User: A tryptophan sits in a loop beside a strand of the target, a Ribonuclease H protein of the At1g65750 family from Cajanus cajan. How does this minibinder meet it?

Target: MSSLFRTLWGPQERVARQEHHVTCLQASQGQVTVHVDGSALGSPGPAGYGGLCRDNFGRWLMGFYGDAGVGDNLKAELLAILHGMKLAWRANFRNILCVSDSLLAVNLVLGPLDVLHKYAPIIAHIKELLQQSWSVCVCHSLR

Starting binder: MSEDRIFVFEGSDDDSPRVSIYPADSDEPIEVYENATVEFDEDEGKLTVRFEYEGKPITFIFRFPKRQ

Predicted starting complex, target first:
Amino acid sequence: MSSLFRTLWGPQERVARQEHHVTCLQASQGQVTVHVDGSALGSPGPAGYGGLCRDNFGRWLMGFYGDAGVGDNLKAELLAILHGMKLAWRANFRNILCVSDSLLAVNLVLGPLDVLHKYAPIIAHIKELLQQSWSVCVCHSLR
Amino acid sequence: MSEDRIFVFEGSDDDSPRVSIYPADSDEPIEVYENATVEFDEDEGKLTVRFEYEGKPITFIFRFPKRQ
């Protein structure tokens, strides 16, 4: 497994941050894989998240990057899932496989919501997205 | 989480890829750049995006597992 944390995700950006209603990009594809990744330089430290959407032929469709502010790796991984799913929905992808290399993040997303969790608001938002009218799976993949 | 911006890179045809910048909590872009360049190396699992943001060159490098 050669999963690469890109520590460069944060230092070069001045922001975190156009969708021309991404709908027009994706009317014809099957399942879209959303590879997400997040990283922090410390616990806590500067953090960033990003991902890449690929069609079922392996062609890239979209990518994203955002600044997670100061946080830990888990925060960055959860934000990667959240924003990857939001991007996929906006792009009108309706059959999604979201792939994260964070087992903890995937377990928090798929398990029962602990409202006392430090990142409960982020986890709750992801769970709301899972309930939208689409076919979406969230799974773990080793680095 | 503070409001942060999300850079979104779109492209799959040979025209210049677009970079859209969104506030993290909004579906409306605040800036769009149409002069980005993208290199996708599927064999190495690497996507490189270059564009100019606020007069400065920006390079994003994404590494991911090869397609299964």

Reply: Every structure and outcome here is a model's prediction, with no experiment behind it. Binder F9, V38, F40 and L47 surround that tryptophan, target W60. The binder's first strand pairs with the target through backbone hydrogen bonds, from F7, F9 and G11 to target Y65, G63 and L61. This design starts as the reference, the best so far.

User: What does G11Y/P29Y/T59F do?

Reply: By the model, it makes binding less likely. Binder Y11 lies against target W60 but lacks glycine's backbone bond to target L61, and the binder moves. Neither Y29 nor F59 holds on to the target. The lost bond may matter, though no substitution is isolated.

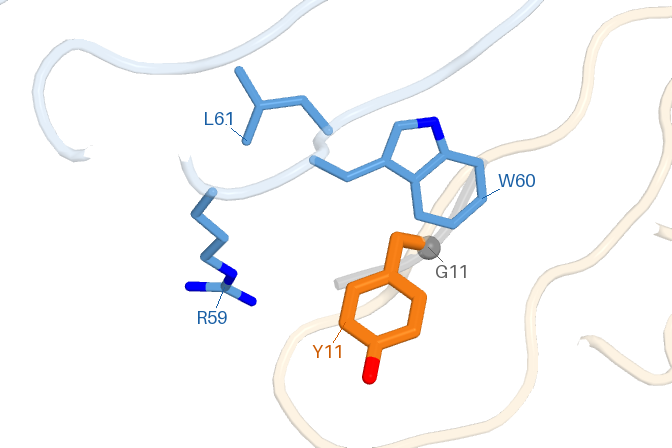
G11Y near target R59, W60 and L61, with the old binder laid onto the new pose, the old residue gray, the new orange and the target's blue. The close-ups each come from a single predicted structure, whose polar contacts are dashed; the text counts only contacts that most of the models share.

User: And D4K/G11R/F40D?

Reply: This design is predicted to be more likely to bind and becomes the reference. Binder R11 keeps the backbone bond to target L61, rests against L61 and W60, and hydrogen bonds to W60's backbone. Binder D40 stays on W60, trading contact with target R59 for a salt bridge to R54, while binder K4 only grazes the target. Arginine's long stem and polar tip plausibly suit this loop, but the credit belongs to the set.

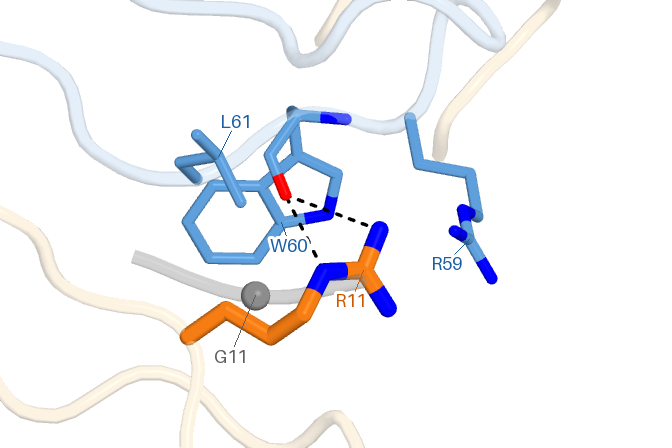
G11R beside target R59, W60 and L61.

User: How does F7Q/E10L/F62H fare?

Reply: Binding becomes far less likely in the model. Binder F62 covers target G51, L52 and F64, whereas the smaller, more polar histidine keeps only G51. Binder Q7 retains its backbone bond, and L10 gains contact with target M62. Poorer coverage of the hydrophobic patch is a plausible cause.

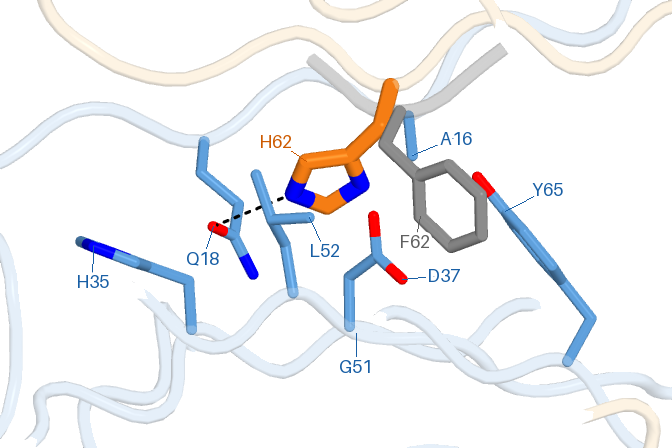
F62H with target H35, G51, L52 and Y65 among its neighbours.

User: What about F64Y in the binder?

Reply: The model finds it more likely to bind, so it is carried forward. This loop residue keeps its contacts with target L52 and R54 and adds H35 as the binder resettles. Tyrosine preserves the ring and adds a hydroxyl, which may suit these partly polar surroundings.

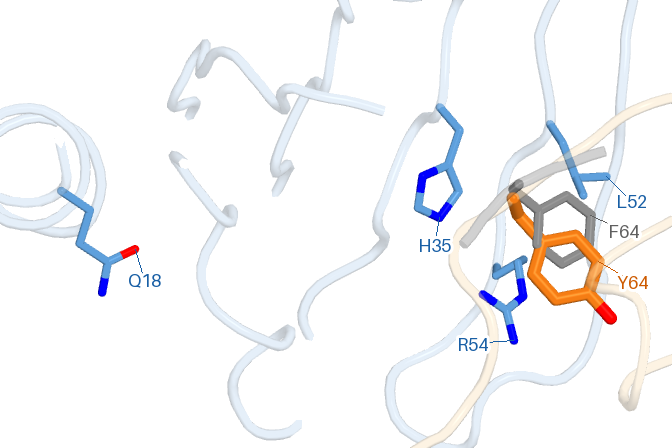
Binder F64Y beside target Q18, H35, L52 and R54.

User: What happens with F7I?

Reply: The design is about as likely to bind, by the model, and the reference stays. Binder I7 keeps the backbone bond to target Y65 and adds contact with target F5. That bond needs no aromatic ring, and isoleucine sits comfortably in strands, which may explain the tolerance.

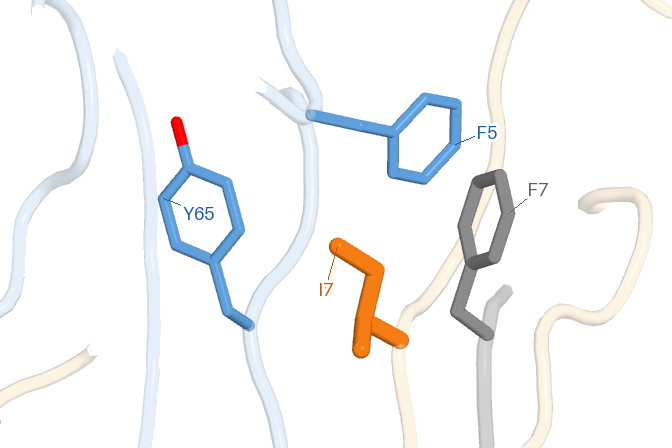
F7I beside target F5 and Y65.

User: And I6L/D40F/L47Y?

Reply: It comes out far less likely to bind in the prediction. Binder residue 6 moves from target H83 to Y49, F64 and L87. Binder residue 40 loses its faint touch on target W60, while Y47 still meets target L52 and W60. Elsewhere, binder F62 loses target L52. The bulkier tyrosine may crowd that patch, but its effect is not separated from the others.

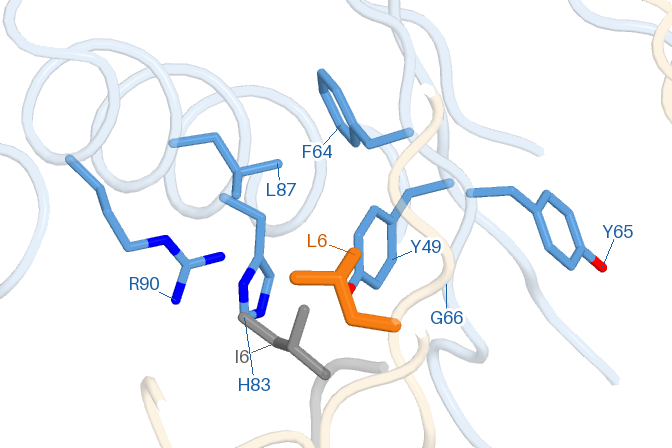
I6L among target Y49, F64, H83 and L87.

User: What if I6L comes with R5L, as R5L/I6L?

Reply: The modelled likelihood of binding is essentially unchanged, so neither is kept. Binder L5 adds a backbone bond to target D67, and L6 exchanges target H83 for Y49 and F64. This suggests that the previous design suffers mainly from D40F, L47Y or both.

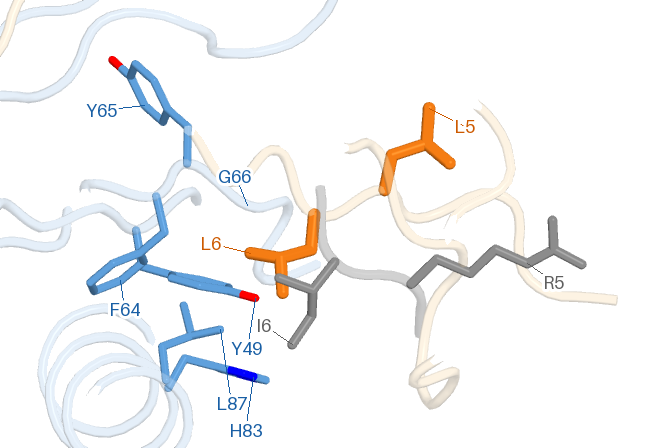
I6L and R5L near target Y49, F64, Y65 and H83.

User: How about F9H/Y22F/A24S?

Reply: That design is less likely to bind, according to the model. Binder H9 keeps its backbone bond and adds hydrogen bonds to target W60 and the backbone of G63. Binder F22 still leans on target R90, and residue 24 remains peripheral. The contacts do not explain the decline, although burying a polar side chain can cost more than its bonds repay.

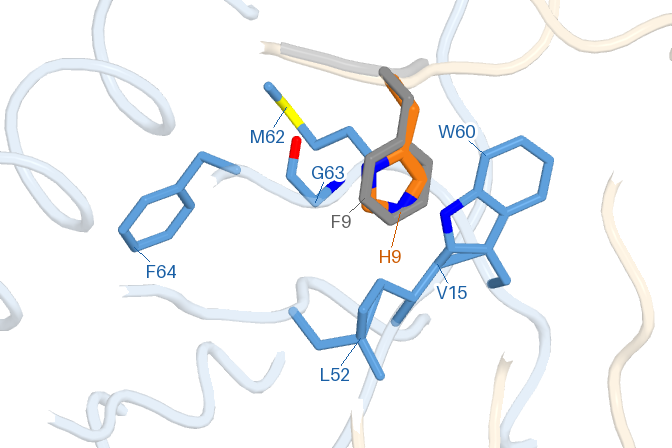
F9H near target L52, W60 and G63, with the old binder laid onto the new pose.

User: What does R11M/A24K do?

Reply: It leaves the design far less likely to bind, by the model. Binder M11 still touches target W60 but loses both hydrogen bonds, to the backbones of W60 and L61. Binder K24 finds no lasting partner, and F62 slips off target L52. Methionine lacks arginine's hydrogen-bonding tip, which may account for part of the drop.

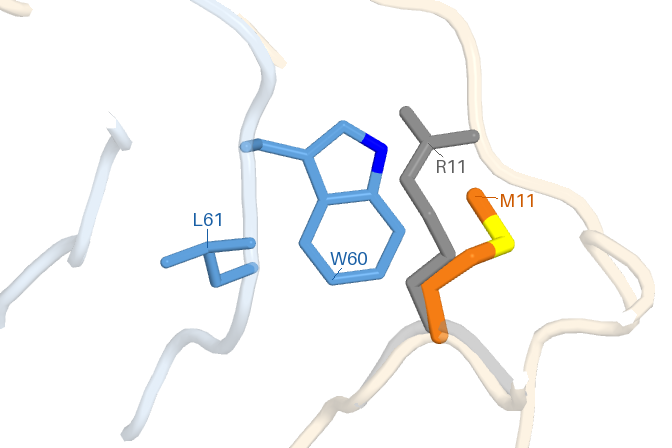
R11M beside target W60 and L61.

User: And F9P/S26G?

Reply: Binding is predicted to be more likely, and this becomes the reference. Binder P9 stays against target G63 and keeps a backbone bond to it: proline has no amide hydrogen to donate, but its carbonyl can accept one. Binder G26 gives up a hydrogen bond to target R90. Meanwhile binder K4 gains a salt bridge to target D67, F62 reaches target G63, and R11 loses its bond to target L61. Proline may stiffen the strand usefully, though either substitution could be responsible.

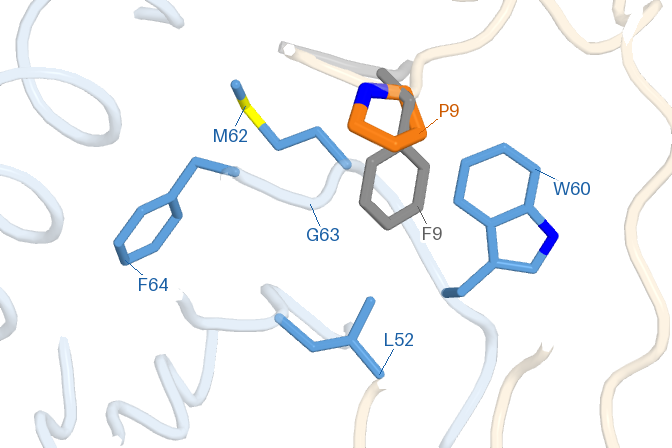
F9P near target L52, W60, M62, G63 and F64.

User: What about F7M?

Reply: The model makes this design less likely to bind. Binder M7 keeps the backbone bond to target Y65, and R11 even regains its bond to target L61, so the contacts offer no explanation. Flexible methionine may support the strand less well than phenylalanine or isoleucine.

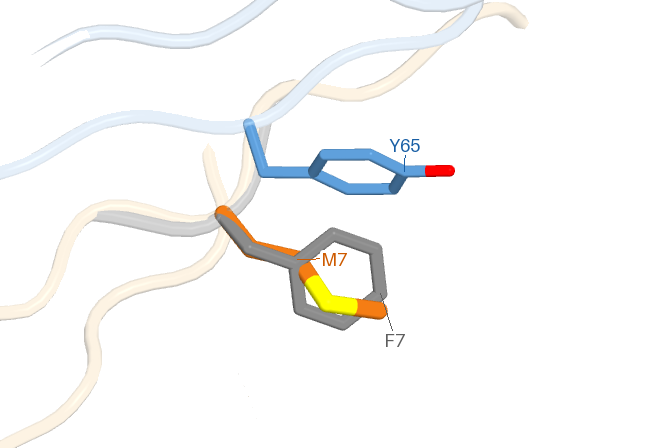
F7M beside target Y65.

User: How does E10D fare?

Reply: It is far less likely to bind, by the model. Binder E10 only brushes target W60, L61 and M62, and D10 has no stable contact. The binder repositions, losing the salt bridge from K4 to target D67 and the contact of P17 with target W60. Aspartate has the same charge but is shorter and a poorer strand former, so the effect may run through strand shape.

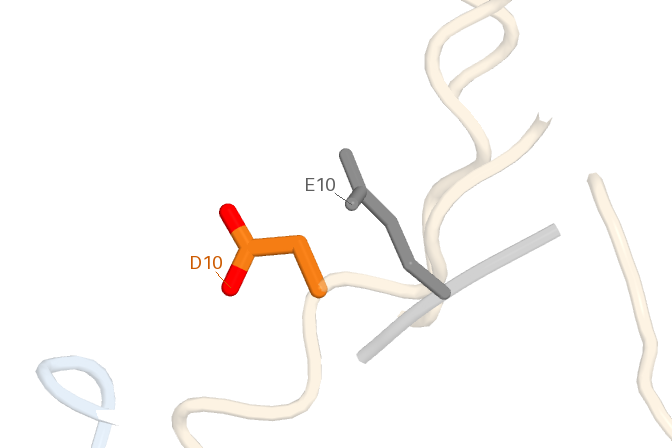
E10D, with the old binder laid onto the new pose and no target residue close enough to draw.

User: And R5L/I6F/F7M?

Reply: The predicted chance of binding falls sharply. Binder L5 skims the target much as arginine does, F6 keeps target H83 and adds Y49, and M7 keeps its backbone bond while touching target F5. The added contacts do not explain the loss, but the binder is displaced, perhaps to accommodate the larger ring.

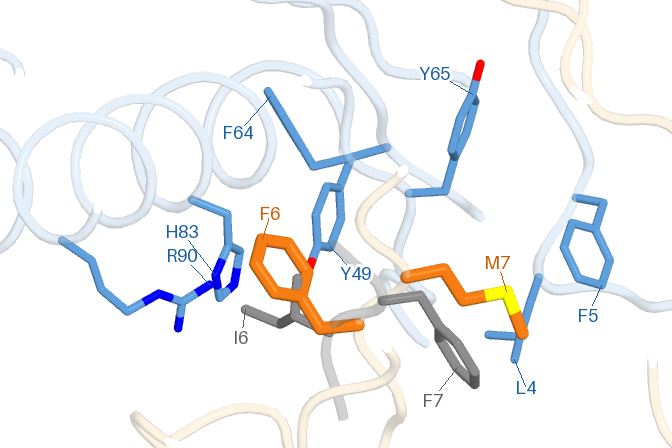
I6F and F7M near target F5, Y49, Y65 and H83.

User: What happens with F7M/F62I/K66Y?

Reply: By the model, this design is far less likely to bind. Binder I62 touches target G63, F64 and Y65 but gives up G51 and L52. Binder M7 keeps its backbone bond, and residue 66 stays off the interface. The drop exceeds that of F7M alone and, as with F62H, target L52 loses a partner, suggesting that the phenyl ring's reach matters.

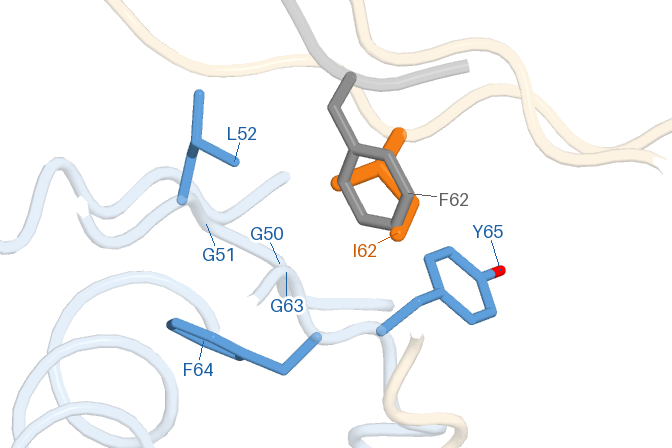
F62I near target G51, L52, G63, F64 and Y65.

User: How about P17G/P65G?

Reply: Modelled binding becomes far less likely. Binder P17 rests on target W60, and P65 on target H35 and R143; the glycines hold neither place. Removing the rings takes away contact surface and frees the backbone, and either effect, at either position, could contribute.

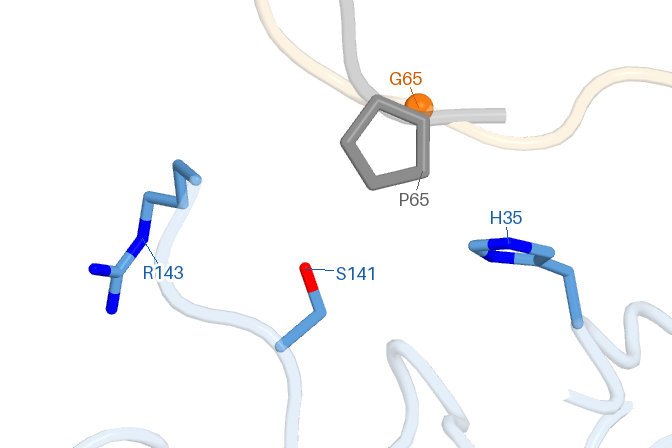
P65G near target H35, S141 and R143.

User: What does I6L do alone?

Reply: It leaves binding about as likely in the model, and the reference keeps I6. Leucine again swaps target H83 for Y49 and F64. This hydrophobic space seems to accept either aliphatic side chain.

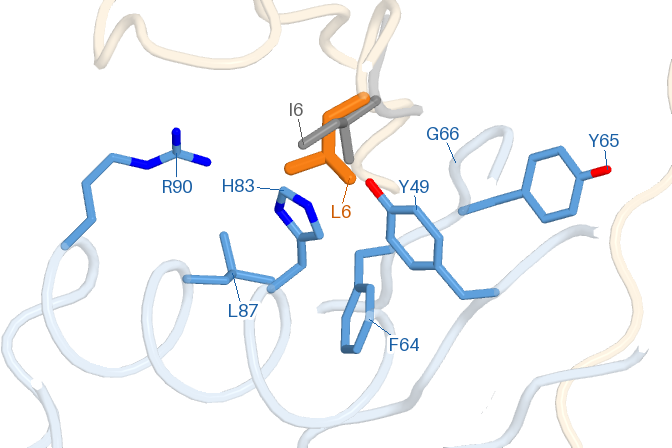
I6L among target Y49, F64, H83 and L87.

User: And I6P/K66E/Q68L?

Reply: The design is predicted to be far less likely to bind. The model cannot place it reliably, so its contacts are unknown. In the reference, binder I6 meets target H83, while K66 and Q68 have no regular partners. Proline may distort the strand at position 6, even though position 9 accepts it, but the other substitutions cannot be excluded.

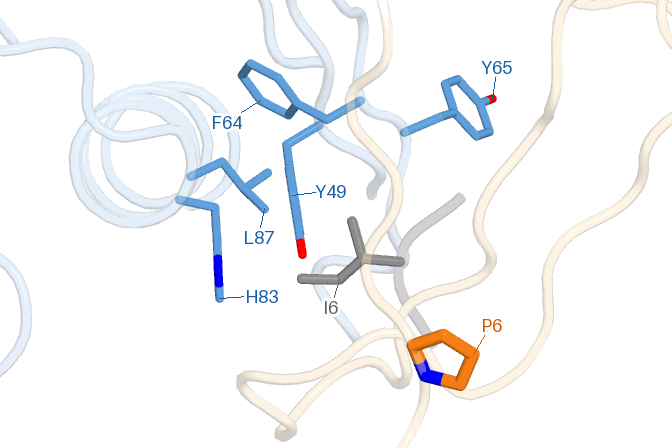
I6P near target Y49, F64, H83 and L87, with the variant laid onto the earlier design's pose.

User: What about I6F/F7M?

Reply: The model rates it far less likely to bind. Binder residue 6 leaves target H83 for R90 as the binder moves, while M7 keeps its bond to target Y65. Since F7M alone costs less, the ring at position 6 probably adds to the damage, perhaps through bulk.

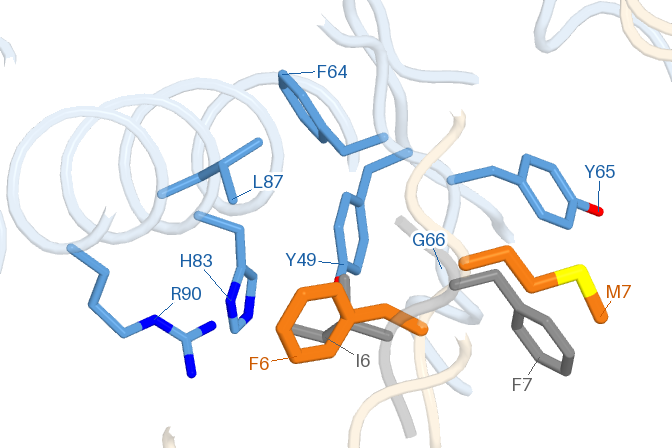
I6F and F7M near target Y49, Y65, H83 and R90.

User: Which design is best overall?

Reply: The one carrying D4K/F9P/G11R/S26G/F40D/F64Y. By the model, it is far more likely to bind than the start, and its interface is predicted with confidence.

Final binder: MSEKRIFVPERSDDDSPRVSIYPADGDEPIEVYENATVEDDEDEGKLTVRFEYEGKPITFIFRYPKRQ

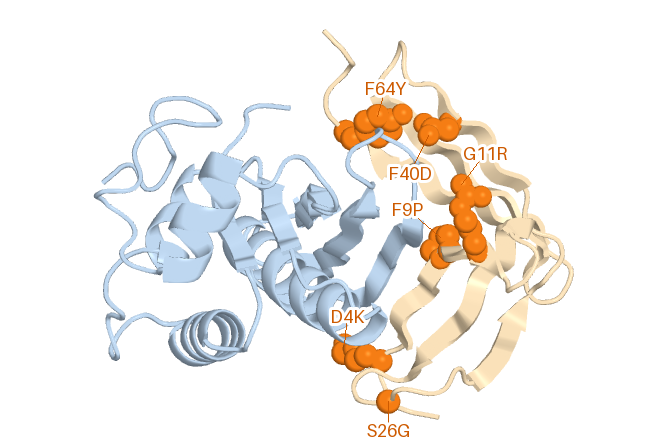
The whole final complex, with the target pale blue, the binder pale orange and side chains that differ from the start as orange spheres.

User: What does this target want from a binder?

Reply: The predictions favor a binder strand paired with target G63 and Y65, with isoleucine or leucine at 6, phenylalanine or isoleucine at 7, and glutamate over aspartate at 10. Proline fits at 9, though it is seen only with S26G. Around target W60, they favor hydrogen-bonding R11 alongside the binder's nonpolar P17, V38 and L47. Binder F62 covers the hydrophobic patch at target L52, while Y64 and P65 reach target H35. At the rim, binder K4 and D25 pair with the opposite charges of target D67 and K86.

The predictions argue against methionine at binder position 7, aspartate at 10 and, on evidence from combined substitutions, phenylalanine or proline at 6, or giving up R11, F62 or the prolines at 17 and 65. Extra contacts alone do not reliably make predicted binding more likely.